# A nanobody against Lawsonella Cas2

We start with a nanobody that sits against the CRISPR-associated endoribonuclease Cas2 from Lawsonella, using all three CDR loops and part of its framework. Every structure here is computed, and every verdict on binding comes from a prediction, not a measurement.

The target: MSEQKVWSLVMFDVPTKTKTQVRAYTQLHKELLYLGFTHLQHSVYARYVPFVEPIAGIYKCIKAMCPPGGDIRMILISDSQWGKQVRIFNEEEEKPEDPPEQLEIF

The starting design: QVQLVESGGGLVQAGGSLRLSCAASGSTFRINDVGWYRQAPGKERELVAAIELRLGLTYYADSVKGRFTISRDNAKNTVYLQMNSLKPEDTAVYYCAANRTGESKLYWGQGTQVTVSS

Backbone model:
């Protein structure tokens, strides 16, 4: 009940054509890492949130970093639903005996 | 792996104060959130206070708001729970719990007993 655990999923699409826009993109990336998010894939970040009450303050911080022309989406996903995600990793025809550490990704 | 050790529990008269400590050690990975839970006999474990360590955001359960204060000392990797104006209903085993960046689990301490007498 009070131990309902969630994941915060943050996705963004921001302009990157000018030097100022690239700096804003870089700052958003750095701030998400600082706030405890893990970079999952291009412009997609996730954070385990065991105590949901602080999330509003975290989201306020992220909102303040949205540059002009940016689009940021922030979703809470239950830990149960997060664990049910289907993850497909496309390895370039790698065999089970590959020397890379990619086997630990599964 | 993170180890959490609570300390500061004990017996105190109603109206008194205690300060609990949650010291973190082990693998030096960044801890993002720390919560204090309590569990009295026959009751469910409840979150009483939490701190998000990046922005310093805090949460308190209504039952302790204004009486308990959560704080941190980053140099000592320690989070504190200052408990003032203690009441007999605060009697419980108090646990700290923490999550670490990149992990989907909480690390738990062993618990420390707080007993508030009338």
């Amino acid at each position: 009940m009070s131990e309902q655990k969630v994941w915060s999923l943050v996705m963004f699409d921001v302009p990157t054509k000018t030097k100022t826009q690239v700096r804003a993109y870089t700052q958003l990336h750095k701030e998400l890492l600082y706030l405890g998010f893990t970079h999952l894939q291009h412009s997609v970040y996730a954070r385990y949130v065991p105590f949901v009450e602080p999330i509003a303050g975290i989201y306020k911080c992220i909102k303040a970093m949205c540059p002009p022309g940016g689009d940021i989406r922030m979703i809470l996903i239950s830990d149960s639903q997060w664990g049910k995600q289907v993850r497909i990793f496309n390895e370039e025809e790698e065999k089970p005996e590959d020397p890379p550490e990619q086997l630990e990704i599964f | 792996q993170v180890q959490l050790v609570e300390s500061g529990g004990g017996l105190v008269q109603a109206g008194g104060s205690l300060r609990l400590s949650c010291a973190a050690s082990g693998s030096t990975f960044r801890i993002n959130d720390v919560g204090w839970y309590r569990q009295a006999p026959g009751k469910e474990r409840e979150l009483v206070a939490a701190i998000e360590l990046r922005l310093g955001l805090t949460y308190y359960a209504d039952s302790v708001k204004g009486r308990f204060t959560i704080s941190r000392d980053n140099a000592k990797n320690t989070v504190y729970l200052q408990m003032n104006s203690l009441k007999p209903e605060d009697t419980a085993v108090y646990y700290c719990a923490a999550n670490r960046t990149g992990e989907s689990k909480l690390y738990w301490g062993q618990g420390t007993q707080v007993t508030v007498s009338s």

Numbering runs sequentially along each chain, without an antibody scheme. The nanobody's D33 and E52 both form salt bridges with target R47, while its Y37, L47 and A50 gather around target F51. In CDR2, L55 nestles among target L35, I58 and C61, and CDR3 covers target W7, Y48 and P50. Each mutant makes two replacements in the baseline, our best nanobody so far.

1. Incorporating D33S and T101L is predicted to reduce affinity sharply. In CDR1, serine gives up the charge that pairs with target R47, whereas T101 in CDR3 only grazes target G36 and T38. No reliable pose emerges, and the missing salt bridge is the likelier cause.

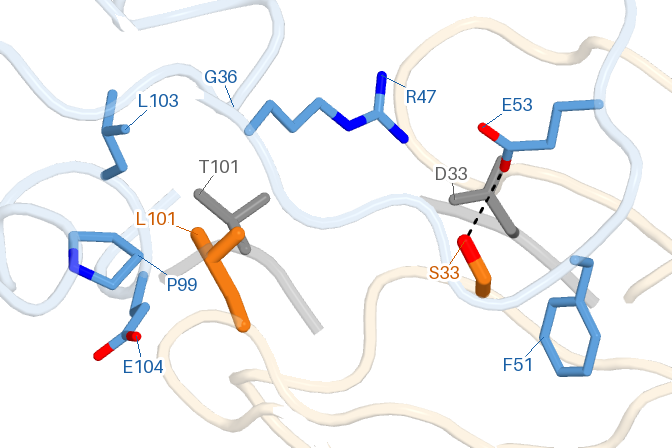
D33S and T101L near target G36, R47 and F51, with old side chains gray, new ones orange and target residues blue. Here and below, any dashes link polar atoms that lie close in one sampled model; only those that persist from model to model count as bonds in the text.

2. What R54G and K105P do to predicted binding is weaken it greatly. In CDR2, R54 lies against target Y34 and L35, with a backbone hydrogen bond to the tyrosine; K105 just brushes target Y48. The mutant cannot be placed with confidence. Glycine loosens a backbone and proline restricts it, so either could disturb its loop.

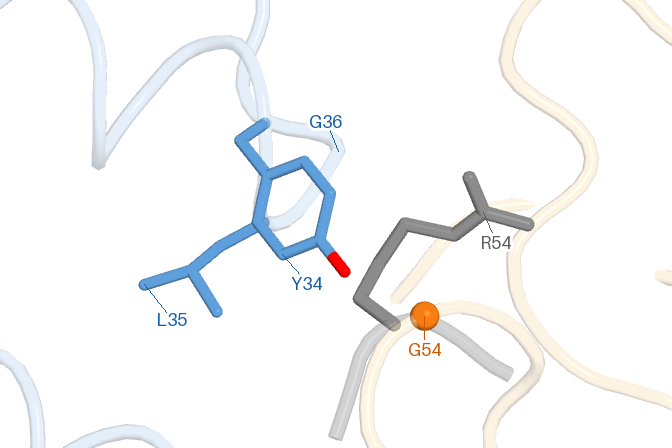
R54G laid onto the earlier pose, beside target Y34, L35 and G36.

3. Next come L57Y and N99L; relative to the baseline, modelled binding is essentially unchanged. Position 57 in CDR2 still touches target P54 and G57, and position 99 in CDR3 still touches target Y48 and P50. Nanobody E52 loses its salt bridge while N32 gains a hydrogen bond to the backbone of target G36, perhaps an even trade. We keep the starting design.

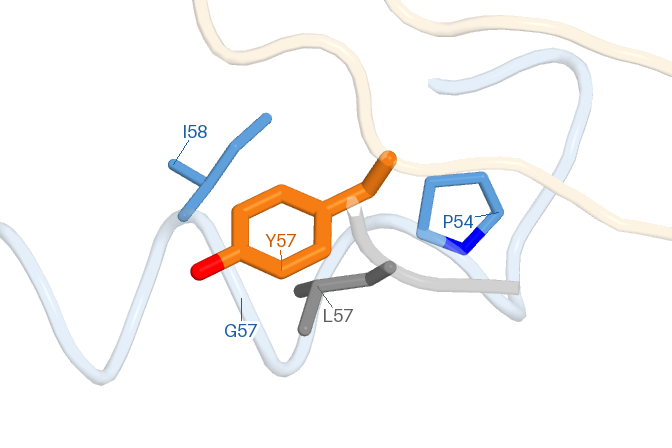
L57Y beside target P54, G57 and I58.

4. Incorporating N32W and Y59F is expected to reduce affinity. Tryptophan turns a glancing CDR1 contact into packing along target Y34, L35 and G36, and framework position 59 stays against target E53 without its hydroxyl. But nanobody E52 loses its salt bridge and N99 leaves target Y48, so the added bulk may cost some fit elsewhere.

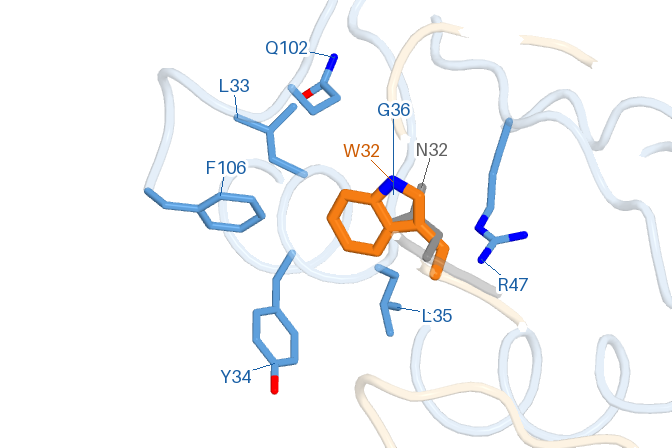
N32W with target Y34, L35, G36 and R47.

5. What A97K and S104N do to computed binding is weaken it. In CDR3, lysine turns a faint contact with target F51 into a salt bridge with target E3. Asparagine leaves the serine's place on target W7 and Y48 for target D98, P99 and P100, hydrogen bonding to the backbone there. The pose shifts, and the new contacts apparently fail to compensate.

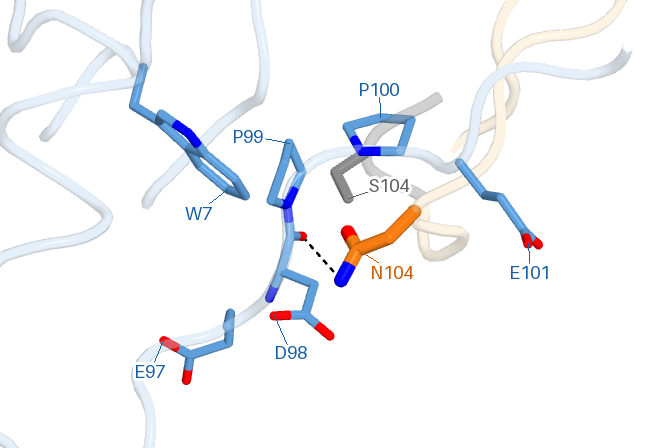
S104N, with the old binder laid onto the new pose, near target W7, D98, P99 and P100.

6. Now L55S and Y59K; against the baseline, predicted binding deteriorates badly. Serine is too small and polar to match leucine among target L35, I58 and C61, while lysine replaces the ring beside target E53. There is no dependable pose. Lost hydrophobic packing is a plausible cause, though the lysine may contribute.

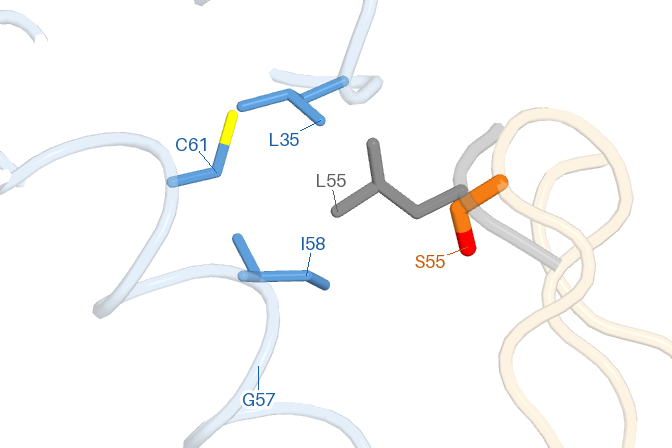
L55S laid onto the earlier pose, among target L35, G57, I58 and C61.

7. Incorporating A50F and R54Y is predicted to leave affinity about the same. Phenylalanine extends the alanine's contact from target F51 to P54. Tyrosine keeps the packing against target Y34 and L35, but its hydrogen bond goes to target E31. CDR1 gains some contacts, yet E52 loses its salt bridge, so the changes may cancel. The baseline stands.

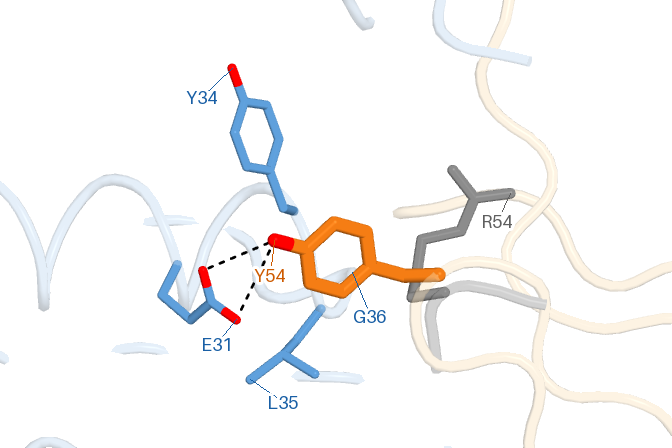
R54Y beside target E31, Y34, L35 and G36.

8. What D33S and Y59R do to modelled binding is weaken it severely. Arginine might in principle pair with target E53, where the tyrosine rests, but no convincing complex appears. Again we have removed an acid facing target R47, which adds to the suspicion that it matters.

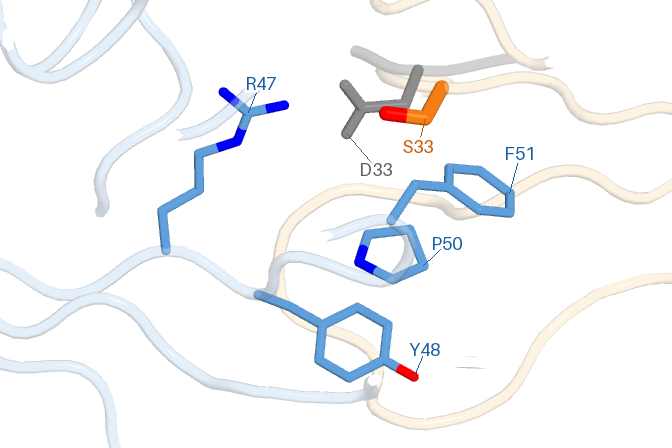
D33S with target R47, Y48, P50 and F51.

9. Take L57I and L106W; relative to the baseline, predicted binding improves. Branched isoleucine keeps target P54 and exchanges target G57 for E53. In CDR3, tryptophan offers target P50 a broad ring in place of leucine, a pairing that often suits proline. Nanobody N32 also settles against target G36 and R47, hydrogen bonding to the glycine's backbone, though some packing elsewhere is lost. We cannot divide the credit, and both replacements enter the new baseline.

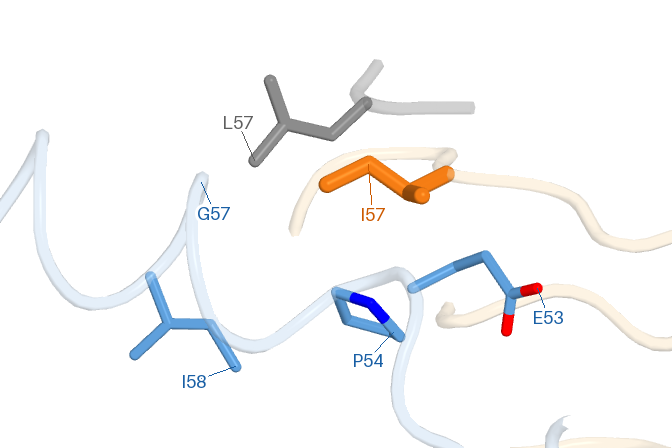
L57I beside target E53, P54, G57 and I58.

10. Incorporating D33G and N99D is expected to reduce affinity drastically. Glycine removes the side chain that pairs with target R47 and touches target P50 and F51. Position 99, now only skimming target Y48 and P50, receives an acid, but no trustworthy pose results. A charge there seems to be no substitute.

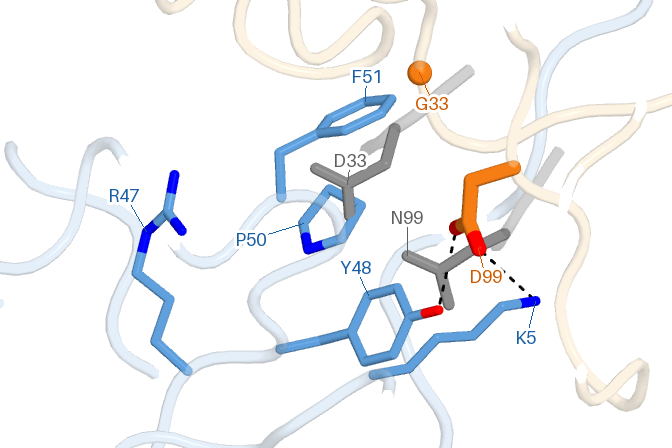
N99D and D33G near target R47, Y48, P50 and F51.

11. What V34I and E52M do to computed binding is leave it much as it is. Position 34 in CDR1 loses touch with target F106. Methionine gives up the salt bridge to target R47 and lies against target L35, P54 and I58, so hydrophobic packing may stand in for this charge. Neither replacement is kept.

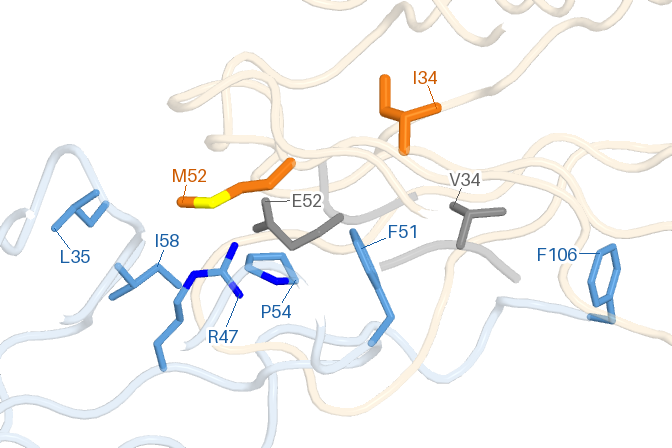
E52M and V34I with target L35, R47, P54, I58 and F106.

12. With S27E and R54D, predicted binding falls far below the baseline. S27 in CDR1 has no lasting target contact, whereas R54 lies along target Y34, L35 and G36. Aspartate may be unwelcome near the backbone carbonyls at the end of that helix, but without a reliable pose this remains an inference.

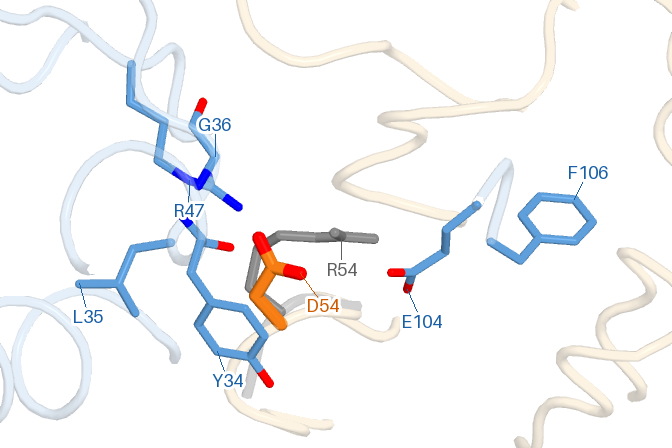
R54D laid onto the earlier pose, near target Y34, L35 and G36.

13. Incorporating D33S and N99S is predicted to reduce affinity steeply. Nanobody N99 has only faint contacts with target Y48 and P50 to lose, yet the mutant finds no credible placement. That points once more to the salt bridge between D33 and target R47.

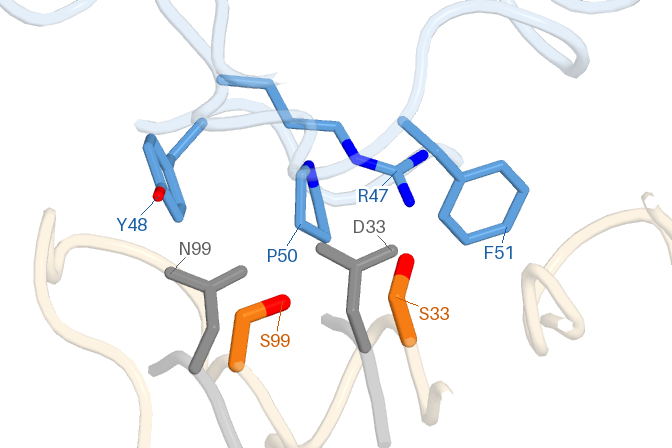
D33S and N99S beside target R47, Y48, P50 and F51.

14. What N32R and G102F do to modelled binding is weaken it greatly. Arginine trades the asparagine's hydrogen bond to target G36 for a salt bridge with target E104. In CDR3, phenylalanine reaches target P99, where glycine had grazed target W7 and T38. Nanobody R30 also loses its hydrogen bond to target L33, suggesting that CDR1's hold on the backbone is worth more than these additions.

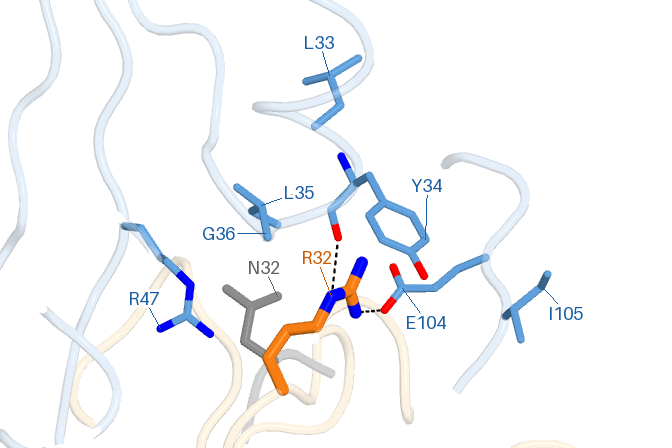
N32R with target L33, G36, R47 and E104.

15. Next are A50P and R54L; relative to the baseline, computed binding deteriorates. Proline keeps target F51 and adds target M1. Leucine retains only target L35, losing the contacts with target Y34 and G36, including the backbone hydrogen bond. That loss may explain the result, as may strain from the proline.

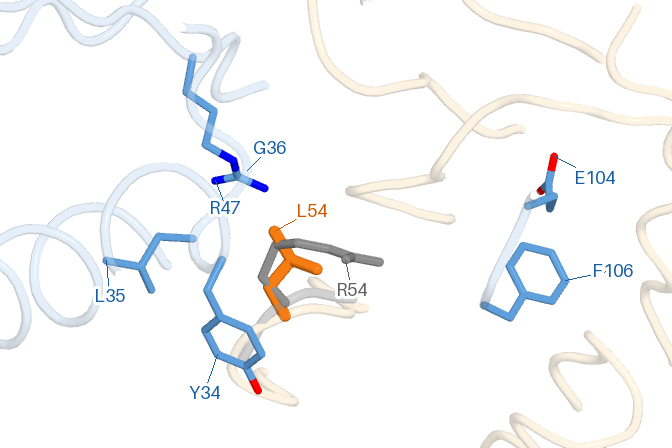
R54L near target Y34, L35 and G36.

16. Incorporating N32Y and L53R is expected to reduce affinity severely. A large ring replaces the small amide bonded to target G36, and in CDR2 a charge replaces the leucine against target F106. Either could spoil the fit, and we have no dependable pose to tell us which.

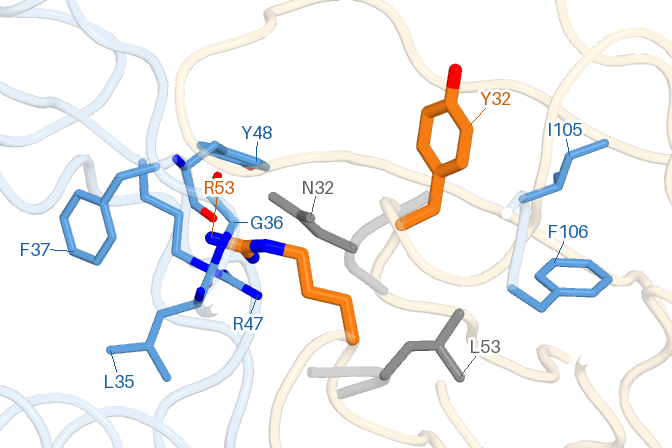
L53R and N32Y laid onto the earlier pose, near target G36, R47 and F106.

17. What G26D and S104T do to predicted binding is weaken it sharply. Position 26 in CDR1 makes no stable contact before or after. Threonine stays against target W7 and Y48 but lacks the serine's hydrogen bond to target D79. The pose shifts, and CDR1 loses packing with target G36 and F106. The extra methyl may crowd its site, or CDR1 may need its flexible glycine.

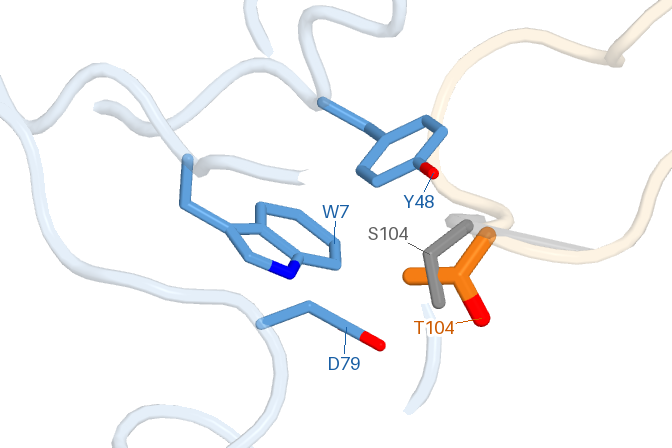
S104T among target W7, Y48 and D79.

18. Now R54S and Y59Q; relative to the baseline, predicted binding improves. Serine preserves the backbone hydrogen bond to target Y34 and the packing with target Y34 and L35, so the long arginine appears dispensable. Glutamine keeps the tyrosine's contacts with target F51 and E53, reaches target M1, and adds hydrogen bonds to the backbones of target S2 and E53. Those bonds are a plausible source of the gain, though neither replacement is tested alone. Both are carried forward.

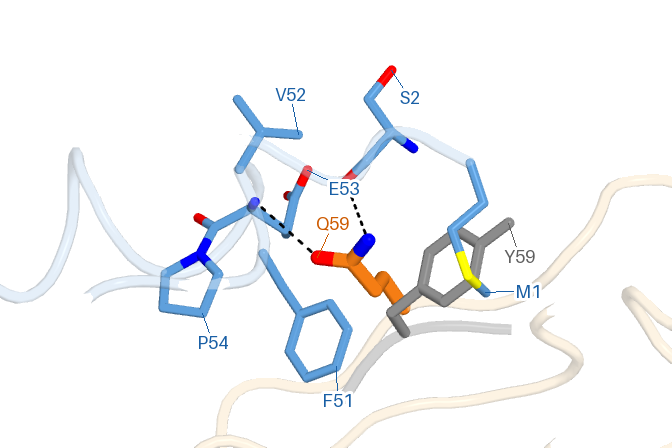
Y59Q beside target M1, S2, F51 and E53.

Our best design therefore carries R54S, L57I, Y59Q and L106W. It is predicted to bind far better than the start, with moderate confidence in the modelled interface.

Its sequence: QVQLVESGGGLVQAGGSLRLSCAASGSTFRINDVGWYRQAPGKERELVAAIELSLGITQYADSVKGRFTISRDNAKNTVYLQMNSLKPEDTAVYYCAANRTGESKWYWGQGTQVTVSS

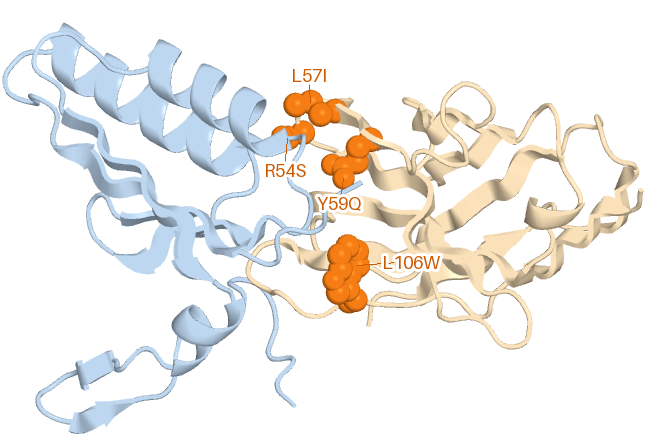
The whole final complex, with the target pale blue, the nanobody pale orange and side chains that differ from the start as orange spheres.

So what does this target want? Remembering that every replacement comes paired with another, the predictions favor an aspartate at nanobody position 33 facing target R47, and a leucine at 55 in the hydrophobic patch of target L35, I58 and C61. Around these, they favor neutral hydrogen bonding residues: asparagine at 32 for target G36, serine at 104 for target D79, and glutamine at 59 for the backbone of target S2 and E53. Isoleucine at 57 and tryptophan at 106, taken together, suit target P54 and P50. Position 54 can be as small as serine with its backbone bond intact, and position 52 seems able to trade charge for packing.

The predictions disfavor designs that remove the acid at 33, make 55 small and polar, enlarge 32 or 104, or put glycine, aspartate or leucine at 54. They also warn against gaining a new salt bridge at the cost of contacts that already seat the loops.